Engineer: The site centres on an exposed tryptophan, just ahead of the redox-active cysteine pair of a thioredoxin from Bacillota.

The target sequence is: MAITNVTDQNFAKETAEGLVLADFWAPWCGPCKMIAPVLEEIDGEMEDKVQIVKLDVDENQETAGKYGVMSIPTLLLFKDGNVVDQVIGFQPKEALVDLINKHA

The starting binder, a nanobody, is: DVQLVESGGGLVQPGGSLRLSCAASGFTFSESILGWFRQAPGKEREFIGAIKVKTGFAFYAISEKGRFTISRDNSKNTLYLQMNSLRPEDTAVYYCAKAATYDKFDEDDFAYWGQGTLVTVSS

Modelled complex:
């Protein structure tokens, strides 16, 4: 499954099952654009382990508020609907892979 | 015209804290992206972070390690930089800046600059 854009309306559904990495981002955010190709690589290599979703915080402020996201990029790792880990700010691919594998 | 006036700089001991302010005028504050930069003696200007004023979401330079927080007060048209656990290498002139555009960030997109405020971290 390719990386999926989610909204306030379907975020809970899309993060409810399995291991889901949620990327909180915005178009005006430079580091958010730098992490995007890293997420594409992870999606291609780890498709069977993690689903990646992206939420634009400018358009979906309710969900960002629910999880207390105030700085971007923020990546929240969900396991069966529960946040089990997070990363704030840009991180290299190895760090994100390690985070995913820690909870796989 | 766009005006940005930094204040709050001064001498502080290592480990201390300081809050810088940037008073903004000449544009619609809520429709802006504002940022902080610094320039240490003999160094190139370094990006610290930026905030979308309308929503309050901020992002920081990749090298930034969480000691600095950007915020704003819409009622006062003022941008803030909270600096904690200050070190001698934080000694620099700190600049407030405004992006030329609202929808897109590029570090080169900051077109309007304040005069700067000097922060010296020394015992």
């Amino acid at each position: 499954m390719a990386i999926t854009n989610v909204t306030d309306q379907n975020f809970a559904k899309e993060t409810a099952e399995g291991l889901v990495l949620a990327d909180f981002w915005a178009p005006w955010c430079g580091p958010c654009k730098m992490i995007a190709p890293v997420l594409e690589e992870i999606d291609g290599e780890m498709e069977d382990k993690v689903q990646i979703v992206k939420l634009d915080v400018d358009e979906n402020q309710e969900t960002a508020g629910k999880y207390g996201v105030m700085s971007i990029p923020t990546l929240l790792l969900f396991k069966d609907g529960n946040v089990v880990d997070q990363v704030i700010g840009f991180q290299p691919k190895e760090a994100l892979v390690d985070l995913i594998n820690k909870h796989a | 015209d766009v005006q940005l006036v930094e204040s709050g700089g001064g001498l502080v001991q290592p480990g201390g804290s300081l809050r810088l302010s940037c008073a903004a005028s000449g544009f619609t504050f809520s429709e802006s992206i504002l940022g902080w930069f610094r320039q240490a003696p003999g160094k190139e200007r370094e990006f610290i972070g930026a905030i979308k004023v309308k929503t309050g979401f901020a992002f920081y330079a990749i090298s930034e390690k969480g000691r600095f927080t950007i915020s704003r007060d819409n009622s006062k048209n003022t941008l803030y930089l909270q600096m904690n656990s200050l070190r001698p290498e934080d000694t620099a002139v700190y600049y407030c800046a405004k992006a030329a555009t609202y929808d897109k960030f590029d570090e080169d997109d900051f077109a309007y600059w304040g005069q700067g405020t000097l922060v010296t971290v020394s015992s």

How do they meet?

Analyst: Structures and binding effects alike come from computer modelling, not measurement. Numbering runs sequentially along each chain, without an antibody scheme. In the binder's CDR2, Lys52 lies against target Trp28 and forms a salt bridge with target Asp58. Binder Phe57 and Phe59 cover mostly nonpolar surface, while Ala58 between them makes backbone hydrogen bonds to target Met70 and Ile72. The binder's CDR3 meets the tryptophan through Phe105, and its framework residue Ile62 touches target Met34 and Phe90.

Engineer: Call the best design so far the reference. What does binder Phe57→Ser do in the first step?

Analyst: It ranks lower than the start. The phenylalanine rests against target Trp28, Val57, Ala64 and Met70, whereas the serine variant cannot be placed reliably. A small polar side chain probably leaves that hydrophobic patch uncovered.

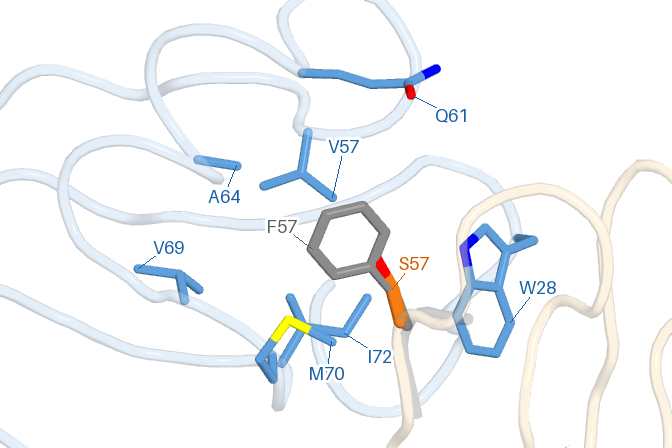
Phe57→Ser, with the old side chain gray, the new one orange, and target residues including Trp28, Val57 and Met70 blue. Here and below, any dashes link polar atoms that lie close in one sampled model; the description keeps to bonds found in a majority of the models.

Engineer: What about Lys104→Tyr, in CDR3?

Analyst: That ranks far higher and becomes the reference. The lysine has no lasting contact, but the tyrosine lies on target Gly30, where the absence of a side chain may let a flat ring approach the backbone. CDR2 adjusts too: Thr55 gains a hydrogen bond to target Asp58, Tyr60 meets target Ser71, and Phe59 trades target Trp28 and Ile72 for Pro73. Binder Phe57 also leaves the tryptophan, so the benefit may not be purely local.

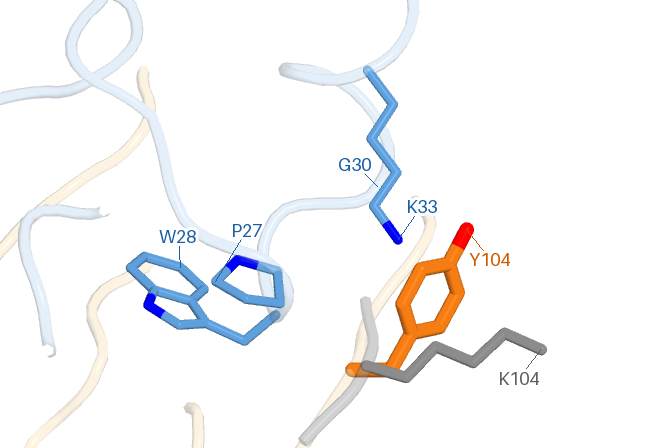
Lys104→Tyr beside target Pro27, Trp28, Gly30 and Lys33.

Engineer: And Phe57→Leu together with Tyr104→Arg?

Analyst: The pair is expected to be a far weaker binder. In the reference, Phe57 covers target Val57, Gln61, Ala64 and Met70, and Tyr104 covers target Gly30. With both rings replaced, no dependable binding arrangement emerges. This step cannot divide the blame between them.

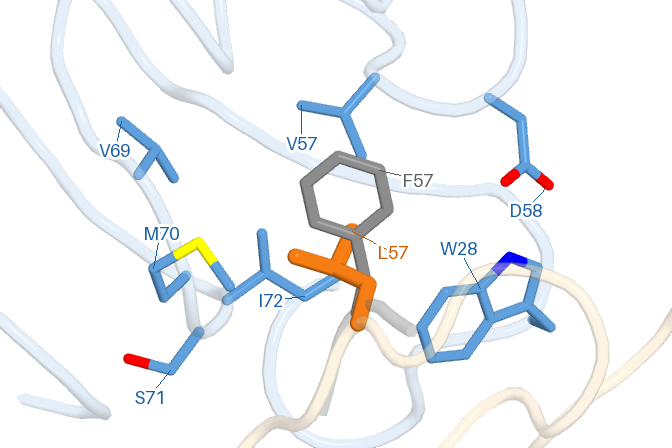
Phe57→Leu, one of the paired mutations, near target Trp28, Val57 and Met70.

Engineer: How does Tyr104→Glu fare?

Analyst: It ranks lower. Glutamate exchanges the contact with target Gly30 for a salt bridge to target Lys33. Binder Phe59 and Ile62 return to their starting contacts, while hydrogen bonds disappear from Thr55 to target Asp58 and from the Phe105 backbone to target Trp28. A surface charge pair apparently does not repay those losses.

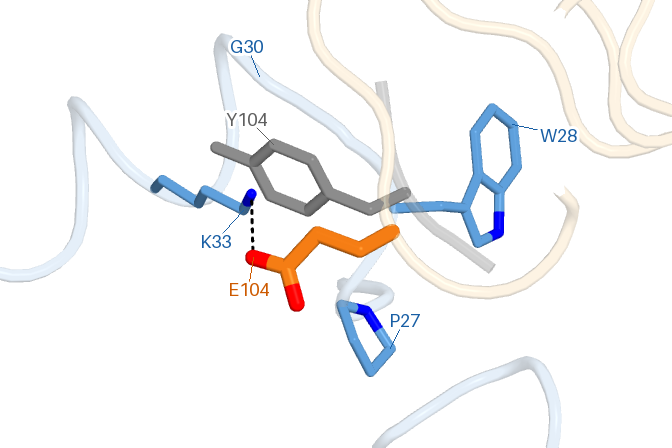
Tyr104→Glu with target Trp28, Gly30 and Lys33.

Engineer: Back in CDR2, what happens with Lys52→Leu?

Analyst: A weaker binder is predicted. Leucine still leans on target Trp28 but cannot form the salt bridge to target Asp58, which also loses its hydrogen bond from binder Thr55. Lysine seems to suit this spot by offering a hydrocarbon stem to the ring and a charged tip to the acid.

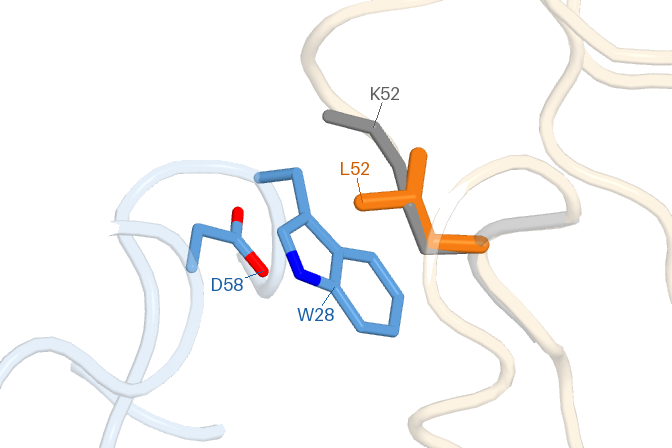
Lys52→Leu next to target Trp28 and Asp58.

Engineer: And Phe57→Leu by itself?

Analyst: This also ranks lower. Leucine keeps target Val57 and Met70, but exchanges Gln61 and Ala64 for Trp28, Ser71 and Ile72, and binder Thr55 loses its hydrogen bond. Reaching the target helix that carries Gln61 and Ala64 may matter more than touching additional loop residues.

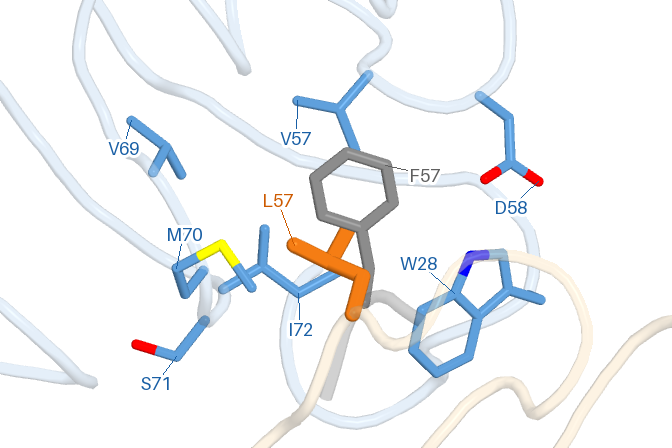
Phe57→Leu among target Trp28, Val57, Met70, Ser71 and Ile72.

Engineer: What does Phe59→Arg give?

Analyst: It ranks far lower. The ring sits against target Cys29, Pro31 and Pro73, and with arginine the binder's placement becomes uncertain. The likely trouble is burying a charge on a nonpolar surface that offers it no partner.

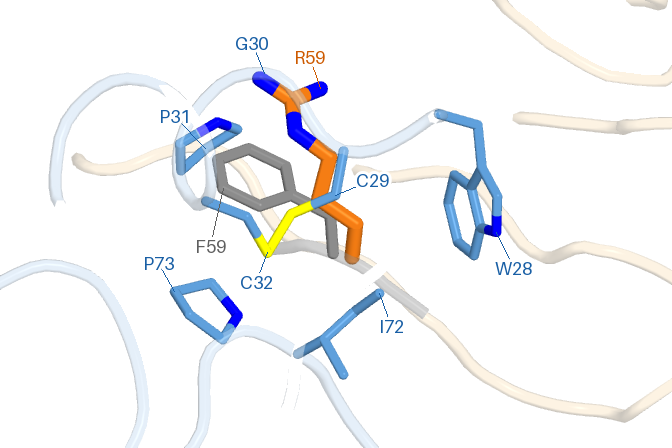
Phe59→Arg near target Cys29, Pro31, Ile72 and Pro73.

Engineer: The next step combines Leu34→Met in CDR1 with Tyr102→Thr in CDR3. How does it compare?

Analyst: It ranks higher, and both mutations enter the reference. Neither position holds a steady contact with the target before or after, and binder Lys52 even loses its salt bridge to target Asp58. The contacts do not explain the gain, and neither mutation can be credited alone.

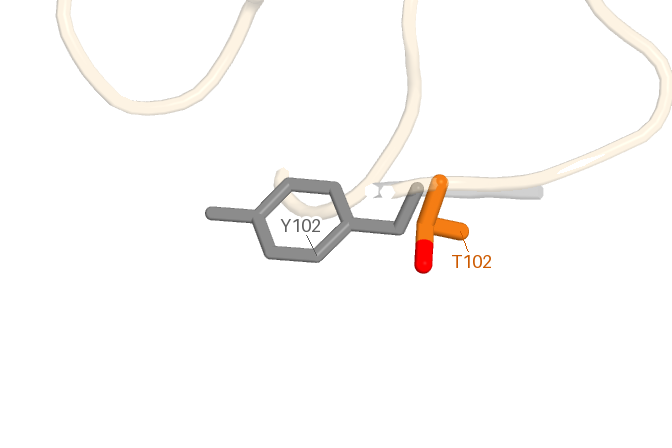
Tyr102→Thr, with no target residue near enough to be drawn.

Engineer: What about Lys52→Tyr with Tyr104→Lys?

Analyst: Expected binding is far weaker. In the current reference, Lys52 rests on target Trp28, and Tyr104 spans target Gly30 and Lys33. The variant has no trustworthy docking geometry, and either mutation, or both, could be responsible.

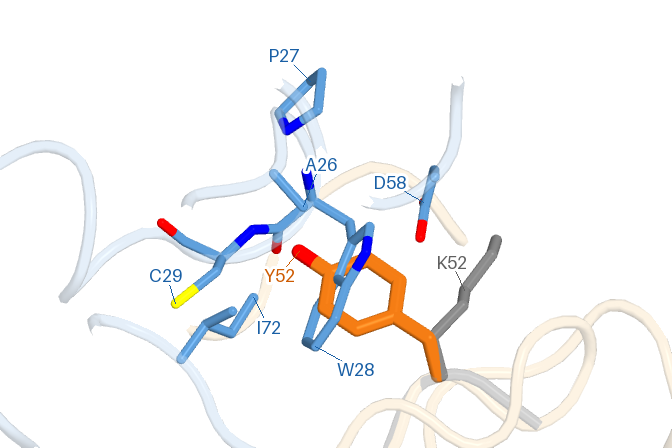
Lys52→Tyr, with the variant laid onto the earlier design's pose, near target Trp28, Asp58 and Ile72.

Engineer: And Phe105→Tyr?

Analyst: That ranks far lower. Phe105 makes backbone hydrogen bonds to target Trp28 and Gly30, and touches Trp28, Cys29 and Pro31. Tyrosine retains only the packing against Trp28 and Pro31, while binder Phe59 comes off target Cys29. Accommodating the hydroxyl may pull the CDR3 backbone out of alignment.

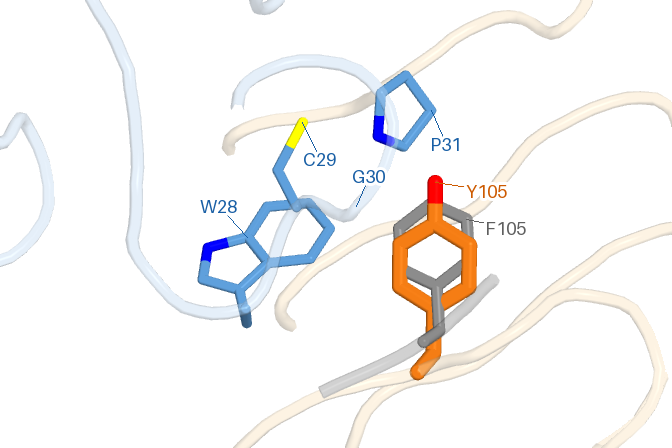
Phe105→Tyr beside target Trp28, Cys29, Gly30 and Pro31.

Engineer: In CDR1, what is the effect of Ile33→Thr?

Analyst: It is expected to be a much weaker binder. Isoleucine touches target Trp28, and the shorter, more polar threonine does not hold that contact. Binder Phe57 and Phe59 move onto the tryptophan, leaving target Gln61 and Pro73 respectively, and the Thr55 hydrogen bond goes. The isoleucine plausibly fills a space that keeps its neighbours in position.

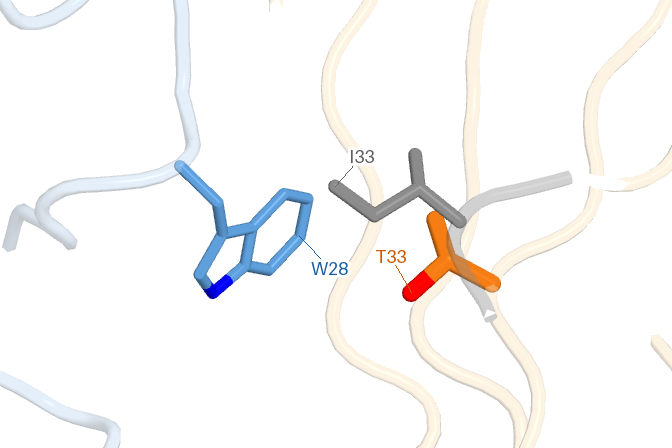
Ile33→Thr next to target Trp28.

Engineer: How about Phe57→His?

Analyst: Histidine ranks lower. It stays on target Val57 and Met70 but misses Gln61 and Ala64, as leucine does. A smaller, more polar ring appears to cover this patch less well.

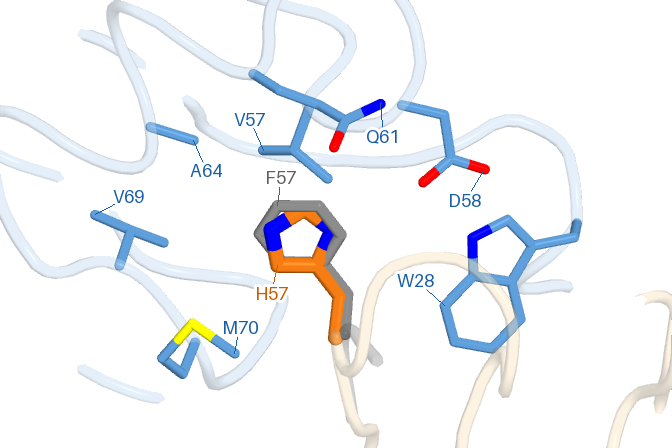
Phe57→His with target Val57, Gln61, Ala64 and Met70.

Engineer: And Gly56→Met with Phe57→Trp?

Analyst: Together they rank far lower. Gly56 only grazes target Met70, and its replacement finds no stable contact. The new tryptophan spreads onto target Trp28, Val69, Ser71 and Ile72 but leaves Gln61. The binder also loses hydrogen bonds from Thr55 to target Asp58 and from the Ala58 backbone to target Met70. Extra bulk, the loss of glycine's flexibility, or both may distort CDR2.

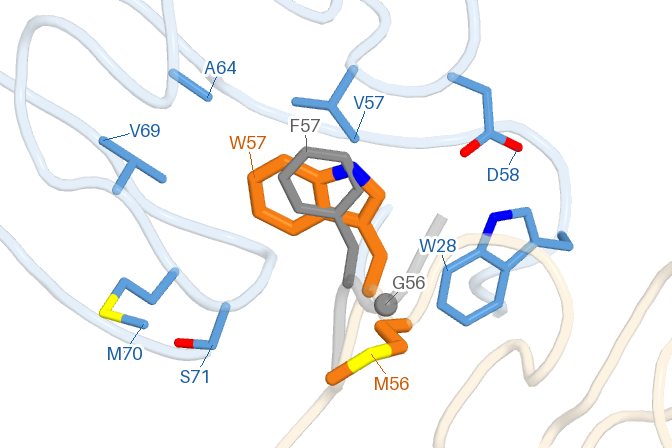
Gly56→Met and Phe57→Trp near target Trp28, Val57, Ala64 and Met70.

Engineer: What happens with Phe105→Val?

Analyst: A stronger binder is predicted, and it becomes the reference. Valine gives up the ring's packing yet keeps the backbone hydrogen bonds to target Trp28 and Gly30. Binder Lys52 regains its salt bridge to target Asp58, and Phe59 swaps target Pro73 for Trp28. This suggests that backbone placement matters more here than side-chain coverage.

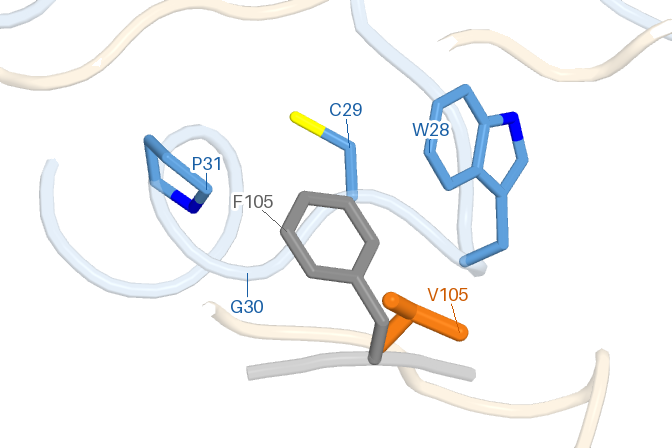
Phe105→Val beside target Trp28, Cys29, Gly30 and Pro31.

Engineer: On that reference, what does Lys52→Tyr do alone?

Analyst: It ranks far lower. Lysine lies along target Trp28 and pairs with Asp58, while the tyrosine variant settles into no reliable orientation. A rigid, uncharged ring probably fits poorly where a slender, flexible cation sits.

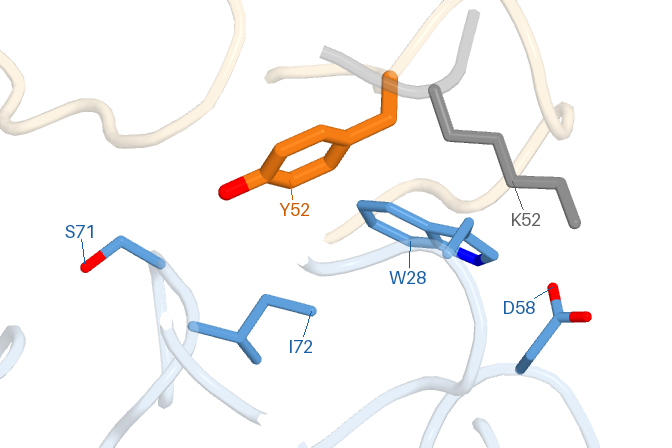
Lys52→Tyr among target Trp28, Asp58, Ser71 and Ile72.

Engineer: And Val105→Leu?

Analyst: Predicted binding is much weaker. Leucine touches target Trp28 but loses the backbone hydrogen bonds to it and to Gly30. Binder Tyr104 leaves target Gly30 and Phe57 leaves target Gln61, though Ile62 picks up target Met34. Since the larger phenylalanine keeps those bonds, shape seems a better explanation than size.

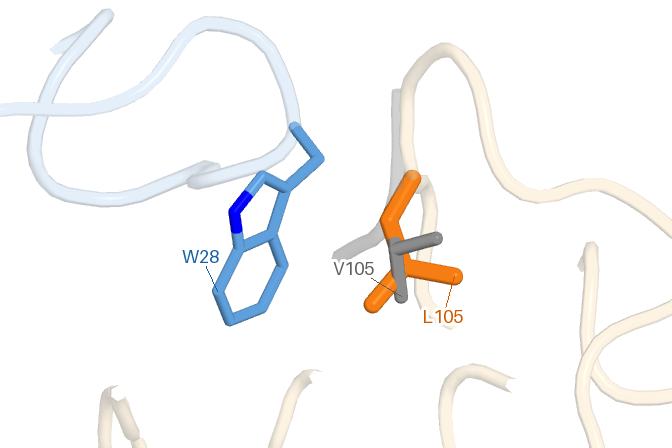
Val105→Leu next to target Trp28.

Engineer: Nearby in CDR3, what about Asp103→Asn?

Analyst: The ranking is essentially unchanged, so the reference keeps aspartate. Both residues only brush target Pro27 and Trp28, and the negative charge appears to contribute little.

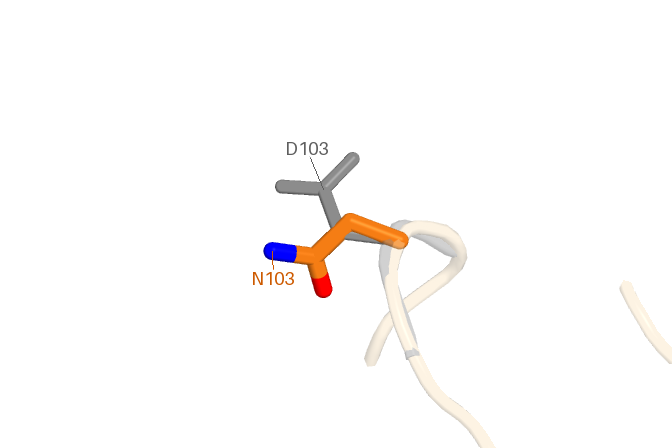
Asp103→Asn, with no target residue close enough to appear.

Engineer: And Asp103→Tyr?

Analyst: That one ranks far lower. The glancing contact with target Pro27 and Trp28 gives way to a backbone hydrogen bond with Trp28, which does not account for the drop. A bulky ring might strain the loop, but that is conjecture.

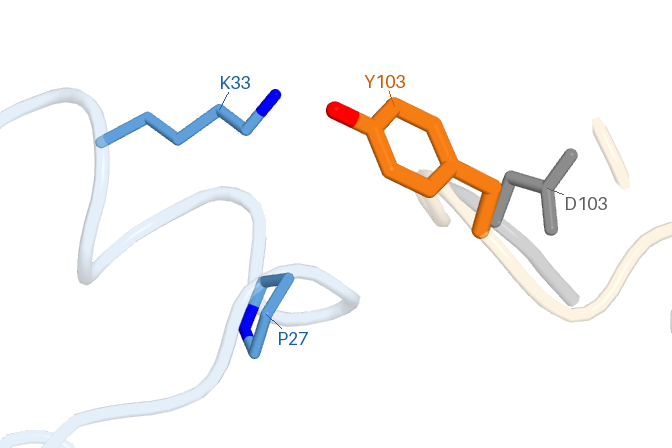
Asp103→Tyr near target Pro27 and Lys33.

Engineer: What does Tyr104→Lys do by itself?

Analyst: It is expected to be a weaker binder. Tyrosine covers target Gly30 and Lys33, whereas lysine touches only Lys33, bringing like charges close. As with glutamate, losing the ring over the glycine is a plausible cost.

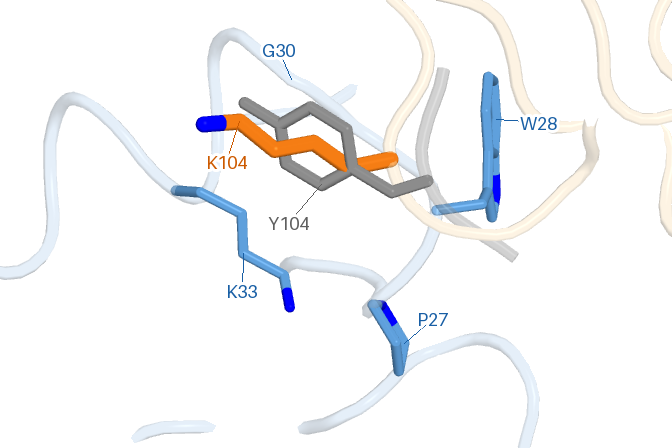
Tyr104→Lys with target Pro27, Trp28, Gly30 and Lys33.

Engineer: Which design ranks highest overall?

Analyst: The one carrying Leu34→Met, Tyr102→Thr, Lys104→Tyr and Phe105→Val. It ranks far higher than the start, and its interface is predicted with confidence.

Its sequence is: DVQLVESGGGLVQPGGSLRLSCAASGFTFSESIMGWFRQAPGKEREFIGAIKVKTGFAFYAISEKGRFTISRDNSKNTLYLQMNSLRPEDTAVYYCAKAATTDYVDEDDFAYWGQGTLVTVSS

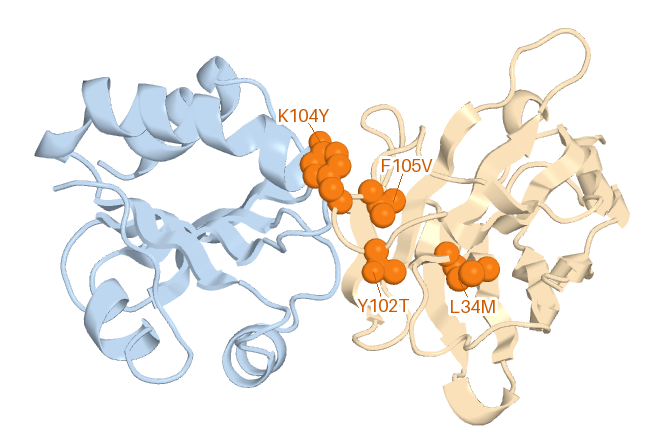
The whole final complex, with the target pale blue, the binder pale orange, and side chains that differ from the start as orange spheres.

Engineer: So what does this target want from a binder?

Analyst: The predictions favor nonpolar packing around target Trp28, supplied by binder Ile33, Phe59 and the stem of Lys52, whose tip can pair with target Asp58. Phe59 also covers target Cys29, Pro31 and Ile72. At binder position 57 they favor phenylalanine, spanning from target Val57 and Met70 to Gln61 and Ala64, and at 104 a tyrosine over target Gly30 and Lys33. They also favor keeping the backbone hydrogen bonds, from binder Ala58 to target Met70 and Ile72, and from binder position 105, best as valine, to target Trp28 and Gly30.

On the binder, they disfavor threonine at 33, leucine or tyrosine at 52, smaller or more polar residues at 57, arginine at 59, tyrosine at 103, a charge at 104, and leucine or tyrosine at 105. Added contacts alone are a poor guide, since several variants that gain packing or a salt bridge while losing backbone hydrogen bonds rank lower.